Client: The target is a type II toxin-antitoxin system HicA family toxin: MPYKVKVIEKVLTSLGFEKTKKKCAHARWRHPDGRGTTVPNHGCNEIGTGLFRKILKDIYITEDDFHNLI

The starting antibody Fv, numbered sequentially along each chain, is: VH: EVQLVQSGAEVKKPGASVKVSCKASGYTFTAYAIHWVRQAPGQGLEWIGGILPLSDPTFYRRKFQGRVTMTADTSTSTVYMELSSLRSEDTAVYYCARNAATEGGFLYWGQGTLVTVSS VL: DVQVTQSPSSLSASVGDRVTITCRSSESAIDEDGYNALSWYLHKPGKAPQLLIYEASNRLSGVPDRFSGSGSGTDFTLTISSLQPEDFATYYCQQDINMLSTFGQGTKVEIK

This is the structural model for those sequences.
């Protein structure tokens, strides 16, 4: 089930990521260990399944662990 | 204050396995990888691998693939590195380390664990 | 695997000397975000390595300003502008890309 952008941003923050670059539709989020991912800027928008799976792959966590951080 | 505290020195015979622990405190354990680096006598630093304690993905130097296993226990905030099929050249001081919070590089290091492999 | 080579392997120097150590990587240290994922460490026997420089040129808070890093991509330099007695140690560069890390072989800086 895809999640809202605000939920993704909250999880990224809890895991130590910081928003580093902002473009019109997207922002770059980076961890000090070199992990990074790109997330849409609009907190009310839902992220499609493909982008959600890419975000999880970029940050090396499972969907179950993502869900438990909400 | 971030701290990494390792288990004590080990003496092993060739062919055995060793499991070294690294207990972390002072930070959110699941937010940062723990890396393992060793130094054999007269040699430089050698990165072995790392683990992210959330979802437990592991990253190993090819040289150690198949001989090393890293695990994490979030209930005790402890990472383990197990090295099997030990050889005399595995004699080294083994360190666990963590990245800085806002910068790259390994800022926090354990005290080191001497593993001696001798017949 | 990425190969990281330092030059020289050792050197002798006096207090007050300018010391230059180079680090060359077989693959670019530039990550997806354009940062050079290369760090420099100081290491003394019996102690854990000490981080000096991160992202090629950024000095860690508390590190004296006589230490400076430069370079990008595959070629990097650590410079100690005026060597002090506490700087006699072994220095390592480290590339950290895609969660895989590689140290250079080290450069031992000894008293002349």
């Amino acid at each position: 089930m895809p999640y809202k952008v605000k939920v993704i941003e909250k999880v990224l923050t809890s895991l130590g990521f910081e928003k580093t670059k902002k473009k019109c539709a997207h922002a770059r989020w980076r961890h000090p260990d070199g992990r990074g991912t790109t997330v849409p800027n609009h907190g009310c928008n839902e992220i499609g399944t493909g982008l959600f799976r890419k975000i999880l792959k970029d940050i090396y966590i499972t969907e179950d662990d993502f869900h438990n951080l909400i | 204050e971030v701290q990494l505290v390792q288990s004590g020195a080990e003496v092993k015979k060739p062919g055995a396995s060793v499991k070294v622990s690294c207990k972390a405190s002072g930070y959110t354990f699941t937010a940062y990888a723990i890396h393992w680096v060793r130094q054999a006598p007269g040699q430089g630093l050698e990165w072995i691998g790392g683990i992210l304690p959330l979802s437990d993905p592991t990253f190993y130097r090819r040289k150690f693939q198949g001989r090393v296993t890293m695990t994490a226990d979030t209930s005790t905030s402890t990472v383990y590195m197990e090295l099997s099929s030990l050889r005399s050249e595995d004699t080294a001081v083994y360190y666990c380390a963590r990245n800085a919070a806002t910068e790259g590089g390994f800022l926090y290091w354990g005290q080191g664990t001497l593993v001696t492999v001798s017949s | 695997d990425v190969q990281v080579t330092q030059s020289p392997s050792s050197l002798s120097a006096s207090v007050g000397d300018r010391v230059t150590i180079t680090c060359r990587s077989s693959e670019s240290a530039i990550d997806e975000d354009g940062y050079n994922a290369l760090s420099w460490y100081l290491h003394k026997p019996g102690k854990a390595p000490q981080l000096l420089i991160y992202e090629a040129s950024n000095r860690l808070s508390g590190v004296p300003d006589r230490f400076s890093g430069s370079g990008s991509g595959t070629d990097f330099t650590l410079t100690i502008s005026s060597l002090q007695p506490e700087d006699f140690a072994t220095y390592y560069c480290q590339q950290d890309i895609n969660m895989l890390s590689t140290f250079g072989q080290g450069t031992k800086v000894e008293i002349k």

Consultant: All the structures are models, and the outcomes are predictions drawn from them rather than measurements.

Client: What does VH L52P do?

Consultant: VH L52, in CDR-H2, rests against target R35 and Y60. Proline is predicted to destabilize the complex severely. No reliable pose emerges, though proline's constrained backbone may distort the loop. The starting design remains the current lead.

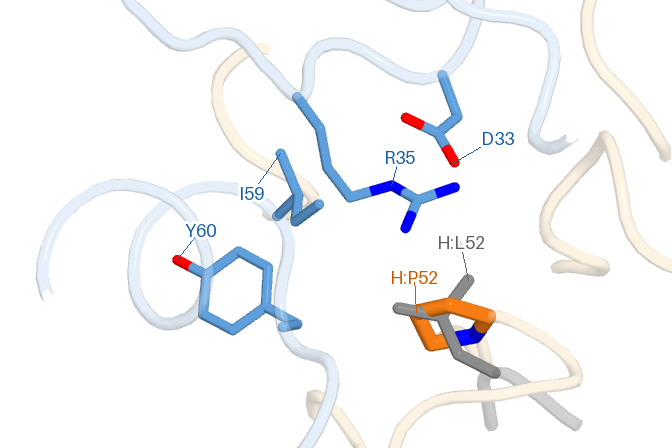
VH L52P near target D33, R35, I59 and Y60, with the old side chain gray, the new one orange and target residues blue. Throughout, dashed lines are the polar contacts of just the one model drawn; the description keeps to bonds found in a majority of the models.

Client: And VH L54I, in the same loop?

Consultant: VH L54 sits against target L15, I61 and D65. The modelled interaction is about as strong with isoleucine. It keeps those neighbors, although VH L52 loses target Y60, so this partly hydrophobic patch seems to accept either shape. The change is not carried forward.

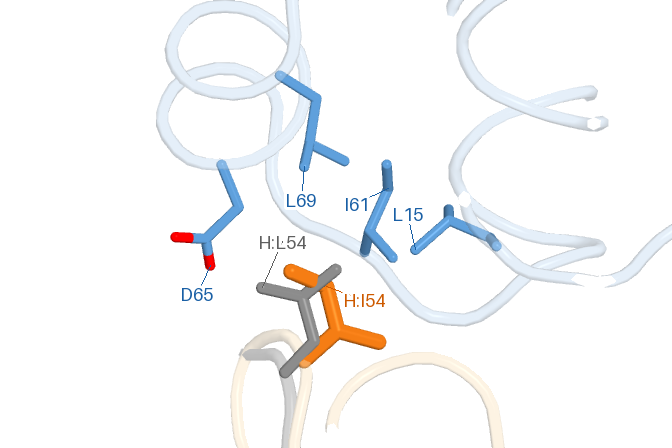
VH L54I beside target L15, I61, D65 and L69.

Client: How does VH S55A/P57G fare?

Consultant: VH S55 touches target I61 and hydrogen-bonds to D65 and the backbone of T62, while VH P57 leans on target Y60. This mutant is predicted to bind far worse. Its placement is uncertain. Removing the hydroxyl and loosening the loop could each contribute.

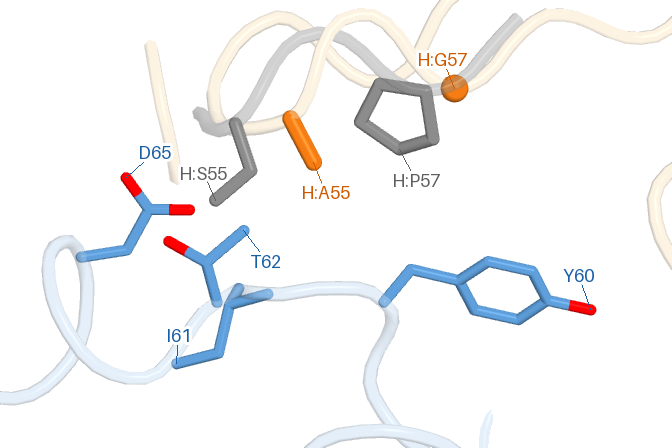
VH S55A/P57G with target Y60, I61, T62 and D65.

Client: What about VL E32D?

Consultant: VL E32, in CDR-L1, forms a salt bridge with target R28. Predicted binding hardly moves, and the current lead stays. The shorter aspartate only grazes R28, which suggests that this particular bridge contributes little.

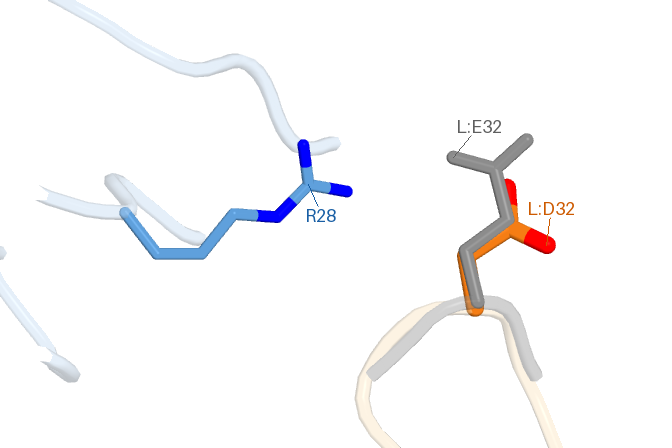
VL E32D next to target R28.

Client: What happens with VH A33R/A100G?

Consultant: VH A33, in CDR-H1, has no consistent target contact, and VH A100, in CDR-H3, just brushes target P32. The modelled interaction gets much stronger, making this the current lead on which further changes are built.

VH R33 lies against target D33, with hydrogen bonds involving each residue's backbone, while VH G100 still only skims P32. VH N99 gains contact with target P32, whereas VH L52 loses target Y60 and VL M99 loses target D33. A long, positive side chain plausibly suits the acidic D33, and glycine may let CDR-H3 settle, but neither change can be credited alone.

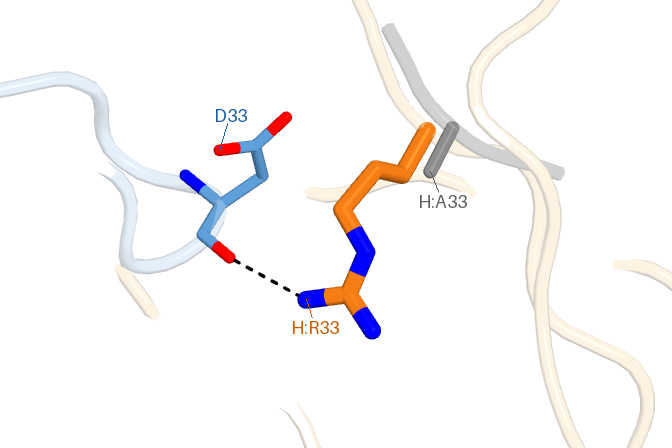
VH A33R beside target D33.

Client: How about VH F59G/N99Y?

Consultant: VH F59, in CDR-H2, meets target Y60, and VH N99, in CDR-H3, meets target P32 and D33. The pair is expected to hurt badly, so it is set aside. There is no dependable pose to inspect. Stripping an aromatic ring from one site or crowding one into the other could be responsible.

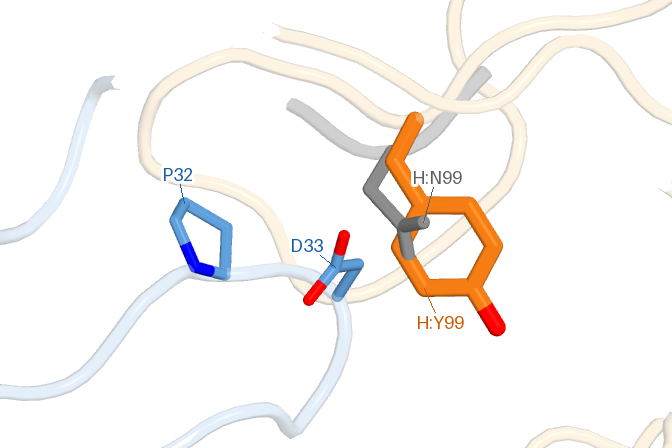
VH N99Y with target P32 and D33.

Client: What does VH S55T give?

Consultant: In the current lead, VH S55 touches target I61 and hydrogen-bonds to T62 and D65. Threonine is predicted to diminish binding sharply. It still touches I61, but bonds to the backbone of target Y60 instead. VH L54 also loses target L15, and VH R33 loses its backbone hydrogen bond to target D33. A hydroxyl is apparently not enough, perhaps because the added methyl group upsets the fit. Serine stays.

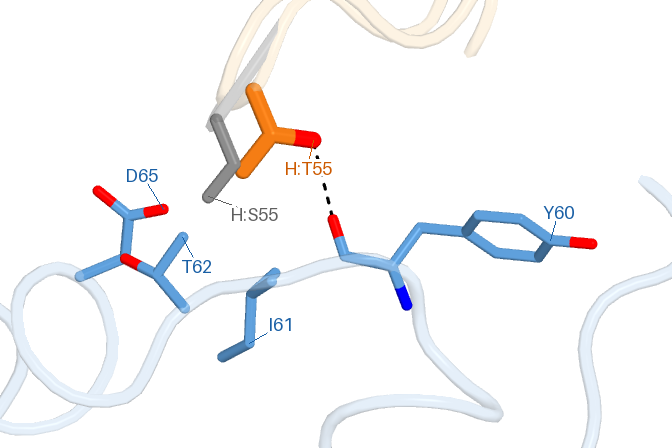
VH S55T among target Y60, I61, T62 and D65.

Client: And VH R33L/L54H?

Consultant: VH R33 hydrogen-bonds to target D33, and VH L54 covers target L15, I61 and D65. The modelled interaction gets much weaker, leaving the current lead in place. VH L33 touches D33 without hydrogen bonds, and VH H54 keeps only D65. Nearby, VH S55 loses target I61 and its backbone-mediated bonds with T62 and D65. Lost polar pairing and lost hydrophobic cover may both matter.

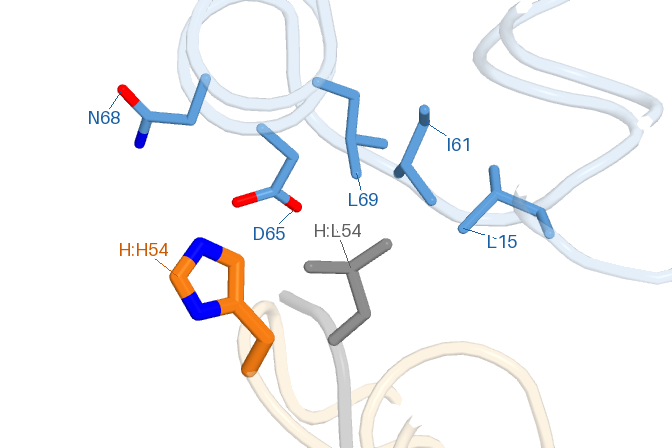
VH L54H near target L15, I61, D65, N68 and L69.

Client: What if those positions become VH R33K/L54K?

Consultant: Again, the arginine starts out bonded to target D33, with the leucine against target L15, I61 and D65. This mutant is predicted to bind far worse and is dropped. VH K33 merely touches D33 and VH K54 merely touches D65, neither forming a salt bridge. VH S55 suffers the same losses as before, though VH L52 regains target Y60. Placing positive charge near these acids seems insufficient without the matching shape.

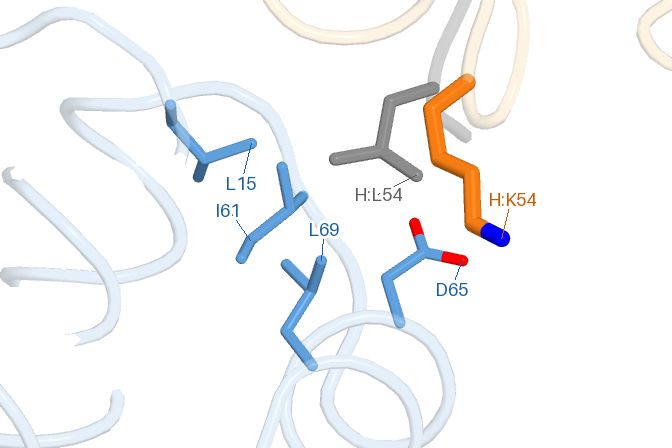
VH L54K beside target L15, I61, D65 and L69.

Client: How does VH N99V compare?

Consultant: VH N99 lies against target P32 and D33. Valine is expected to make little difference, so asparagine is retained. Both contacts persist, although VH R33 loses its backbone hydrogen bond to target D33. Compact size may count for more than polarity here.

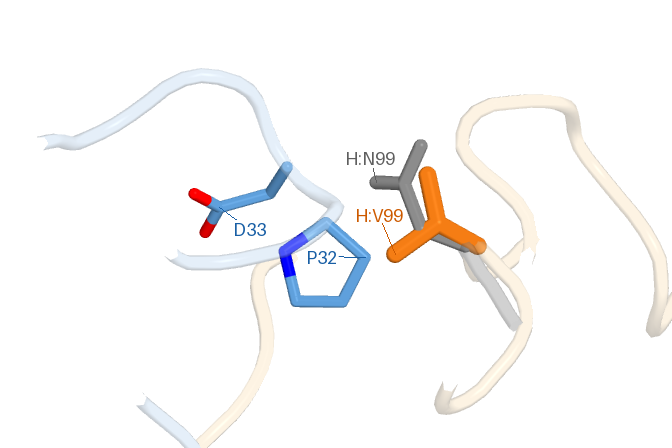
VH N99V next to target P32 and D33.

Client: And VH L52V?

Consultant: In the current lead, VH L52 contacts target R35. The predicted stability of the complex is essentially unchanged. Valine still reaches R35, so a smaller hydrophobic residue seems adequate, provided it does not constrain the backbone as proline does. The current lead keeps leucine.

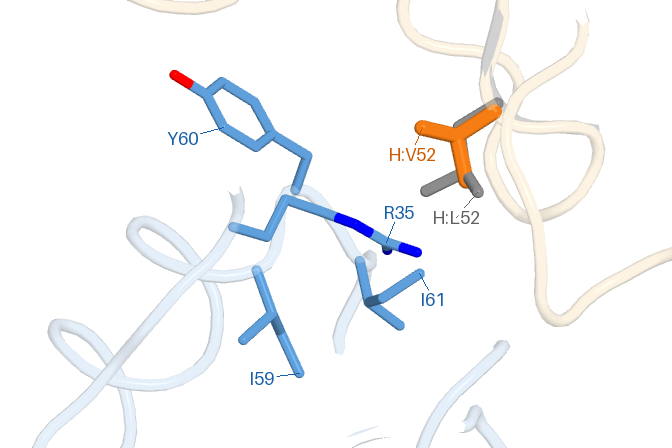
VH L52V with target R35, I59, Y60 and I61.

Client: What comes of VH P57S?

Consultant: VH P57 rests on target Y60. Serine is predicted to destabilize the complex and is not adopted. It still touches Y60, as VH L52 now does too. However, VH S55 gives up target I61 and its backbone-mediated bonds with T62 and D65, and gains a bond to the Y60 backbone. Proline probably helps by holding the loop in a shape that positions VH S55.

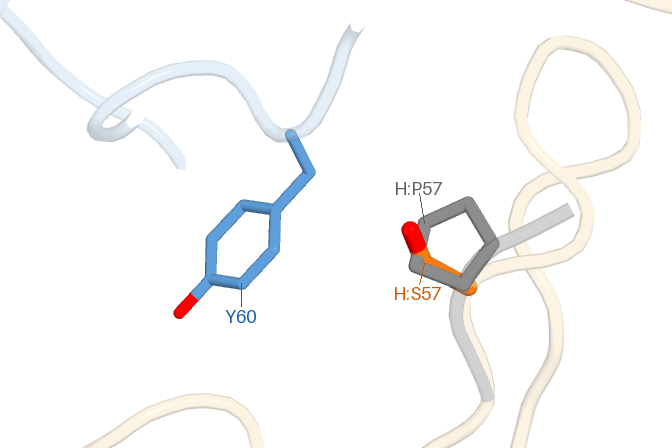
VH P57S beside target Y60.

Client: What about VH N99Y on its own?

Consultant: The asparagine it replaces contacts target P32 and D33. Tyrosine alone is predicted to diminish binding greatly, so the current lead stands. No trustworthy pose results, but given that valine is tolerated, excess bulk is a likely cause. This change could account for the VH F59G/N99Y result, leaving the importance of VH F59 unresolved.

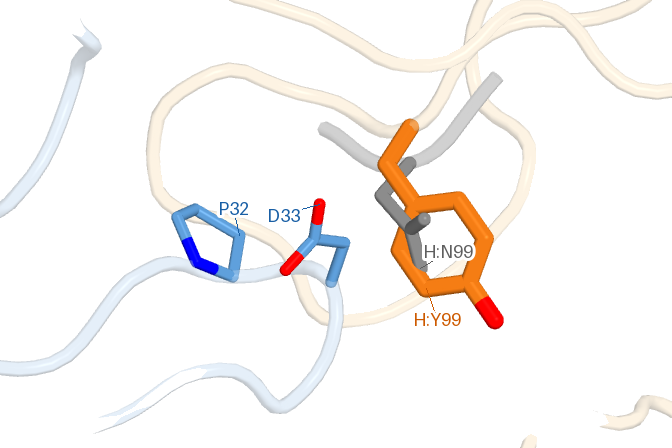
VH N99Y near target P32 and D33.

Client: And VH L54K by itself?

Consultant: VH L54 spans target L15, I61 and D65. With lysine, the modelled interaction gets far weaker even though VH R33 is intact, and leucine stays. The antibody cannot be placed with confidence. Since isoleucine is accepted, I infer that target L15 and I61 favor a nonpolar partner over a charged one.

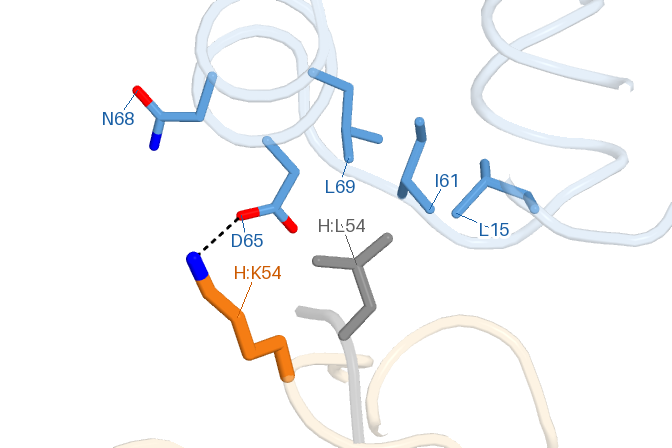
VH L54K among target L15, I61, D65, N68 and L69.

Client: Where does VH L52H/S55K land?

Consultant: VH L52 touches target R35, while VH S55 sits against target I61 and bonds to T62 and D65. These changes are expected to hurt a great deal, and neither is kept. The new contacts are too uncertain to describe. Lysine may be too long for the serine's site, and histidine may fit poorly beside R35, but their effects cannot be separated.

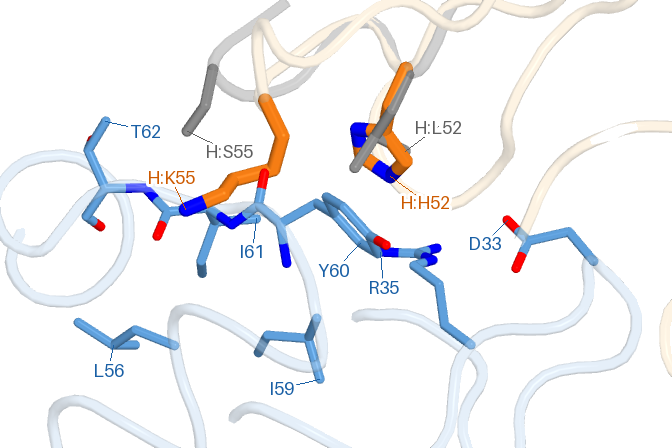
VH L52H/S55K laid onto the earlier design's pose, with target residues including R35, Y60, I61 and T62.

Client: What does VL D33P do?

Consultant: VL D33, in CDR-L1, lies against target R28 and R30 and forms salt bridges with both, while its backbone bonds to target K21. The mutant is predicted to bind much worse, so aspartate remains. Proline keeps only the K21 bond. VL E32 picks up a bridge to R30, but VH R33 loses its backbone bond to target D33, and VH S55 loses target I61. Removing the acid from these arginines is the likely cost, possibly compounded by a change in loop shape.

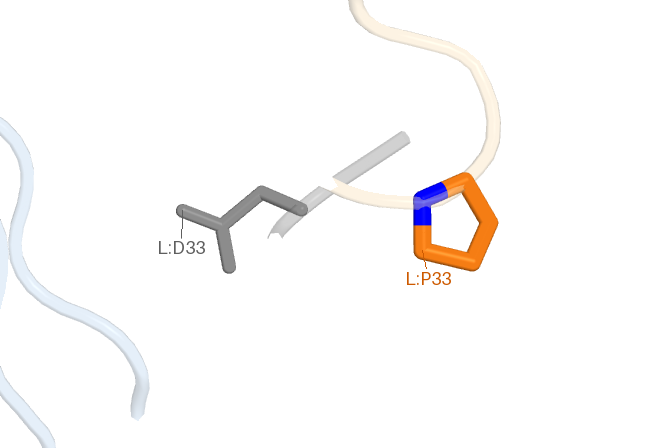
VL D33P with the old binder laid onto the new pose, and no target residue close enough to draw.

Client: How about VH A101T?

Consultant: VH A101, in CDR-H3, makes only glancing contact with target P32. Threonine is predicted to boost binding, and this mutant becomes the current lead. It too scarcely reaches P32, so the contacts do not explain the gain.

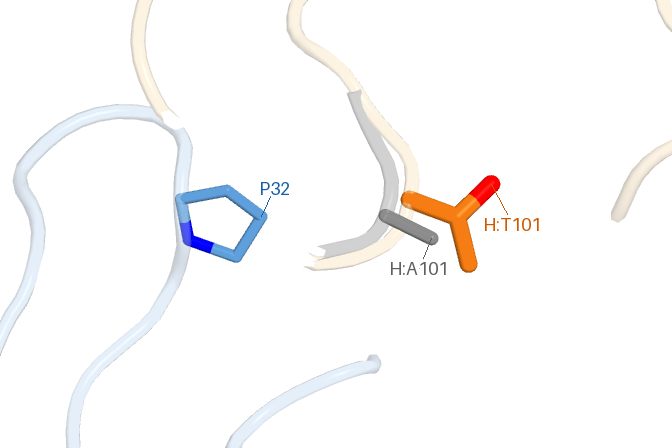
VH A101T next to target P32.

Client: Which design is best overall?

Consultant: The one carrying VH A33R/A100G/A101T. It is predicted to bind far better than the start, with moderate confidence in the modelled interface. Its sequence is: VH: EVQLVQSGAEVKKPGASVKVSCKASGYTFTAYRIHWVRQAPGQGLEWIGGILPLSDPTFYRRKFQGRVTMTADTSTSTVYMELSSLRSEDTAVYYCARNGTTEGGFLYWGQGTLVTVSS VL: DVQVTQSPSSLSASVGDRVTITCRSSESAIDEDGYNALSWYLHKPGKAPQLLIYEASNRLSGVPDRFSGSGSGTDFTLTISSLQPEDFATYYCQQDINMLSTFGQGTKVEIK

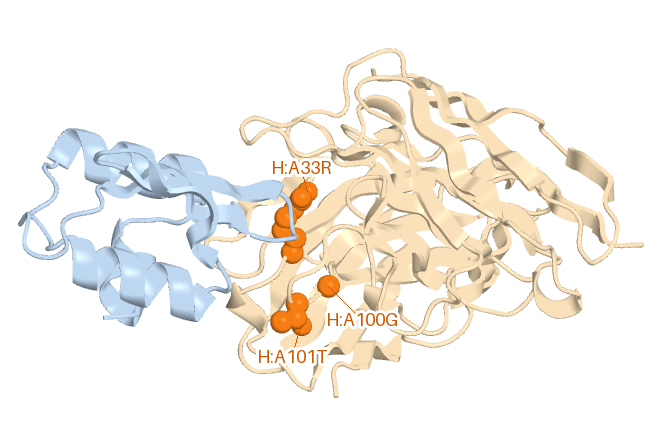
The whole final complex, with the target pale blue, the binder pale orange and side chains that differ from the start as orange spheres.

Client: So what does this target want from a binder?

Consultant: The predictions favor a precisely shaped CDR-H2. That means leucine or isoleucine at VH 54 against target L15 and I61, serine at VH 55 bonding to target T62 and D65, and proline at VH 57 against target Y60. Leucine or valine serves at VH 52, beside target R35.

Around target P32 and D33, they favor VH R33 together with VH G100, a compact asparagine or valine at VH 99, and threonine at VH 101. Facing target R28 and R30, they favor keeping the acidic VL D33, while VL 32 accepts either acid.

They argue against proline at VH 52 or VL 33, lysine at VH 54, serine at VH 57, a bulky tyrosine at VH 99, and even the small step to threonine at VH 55.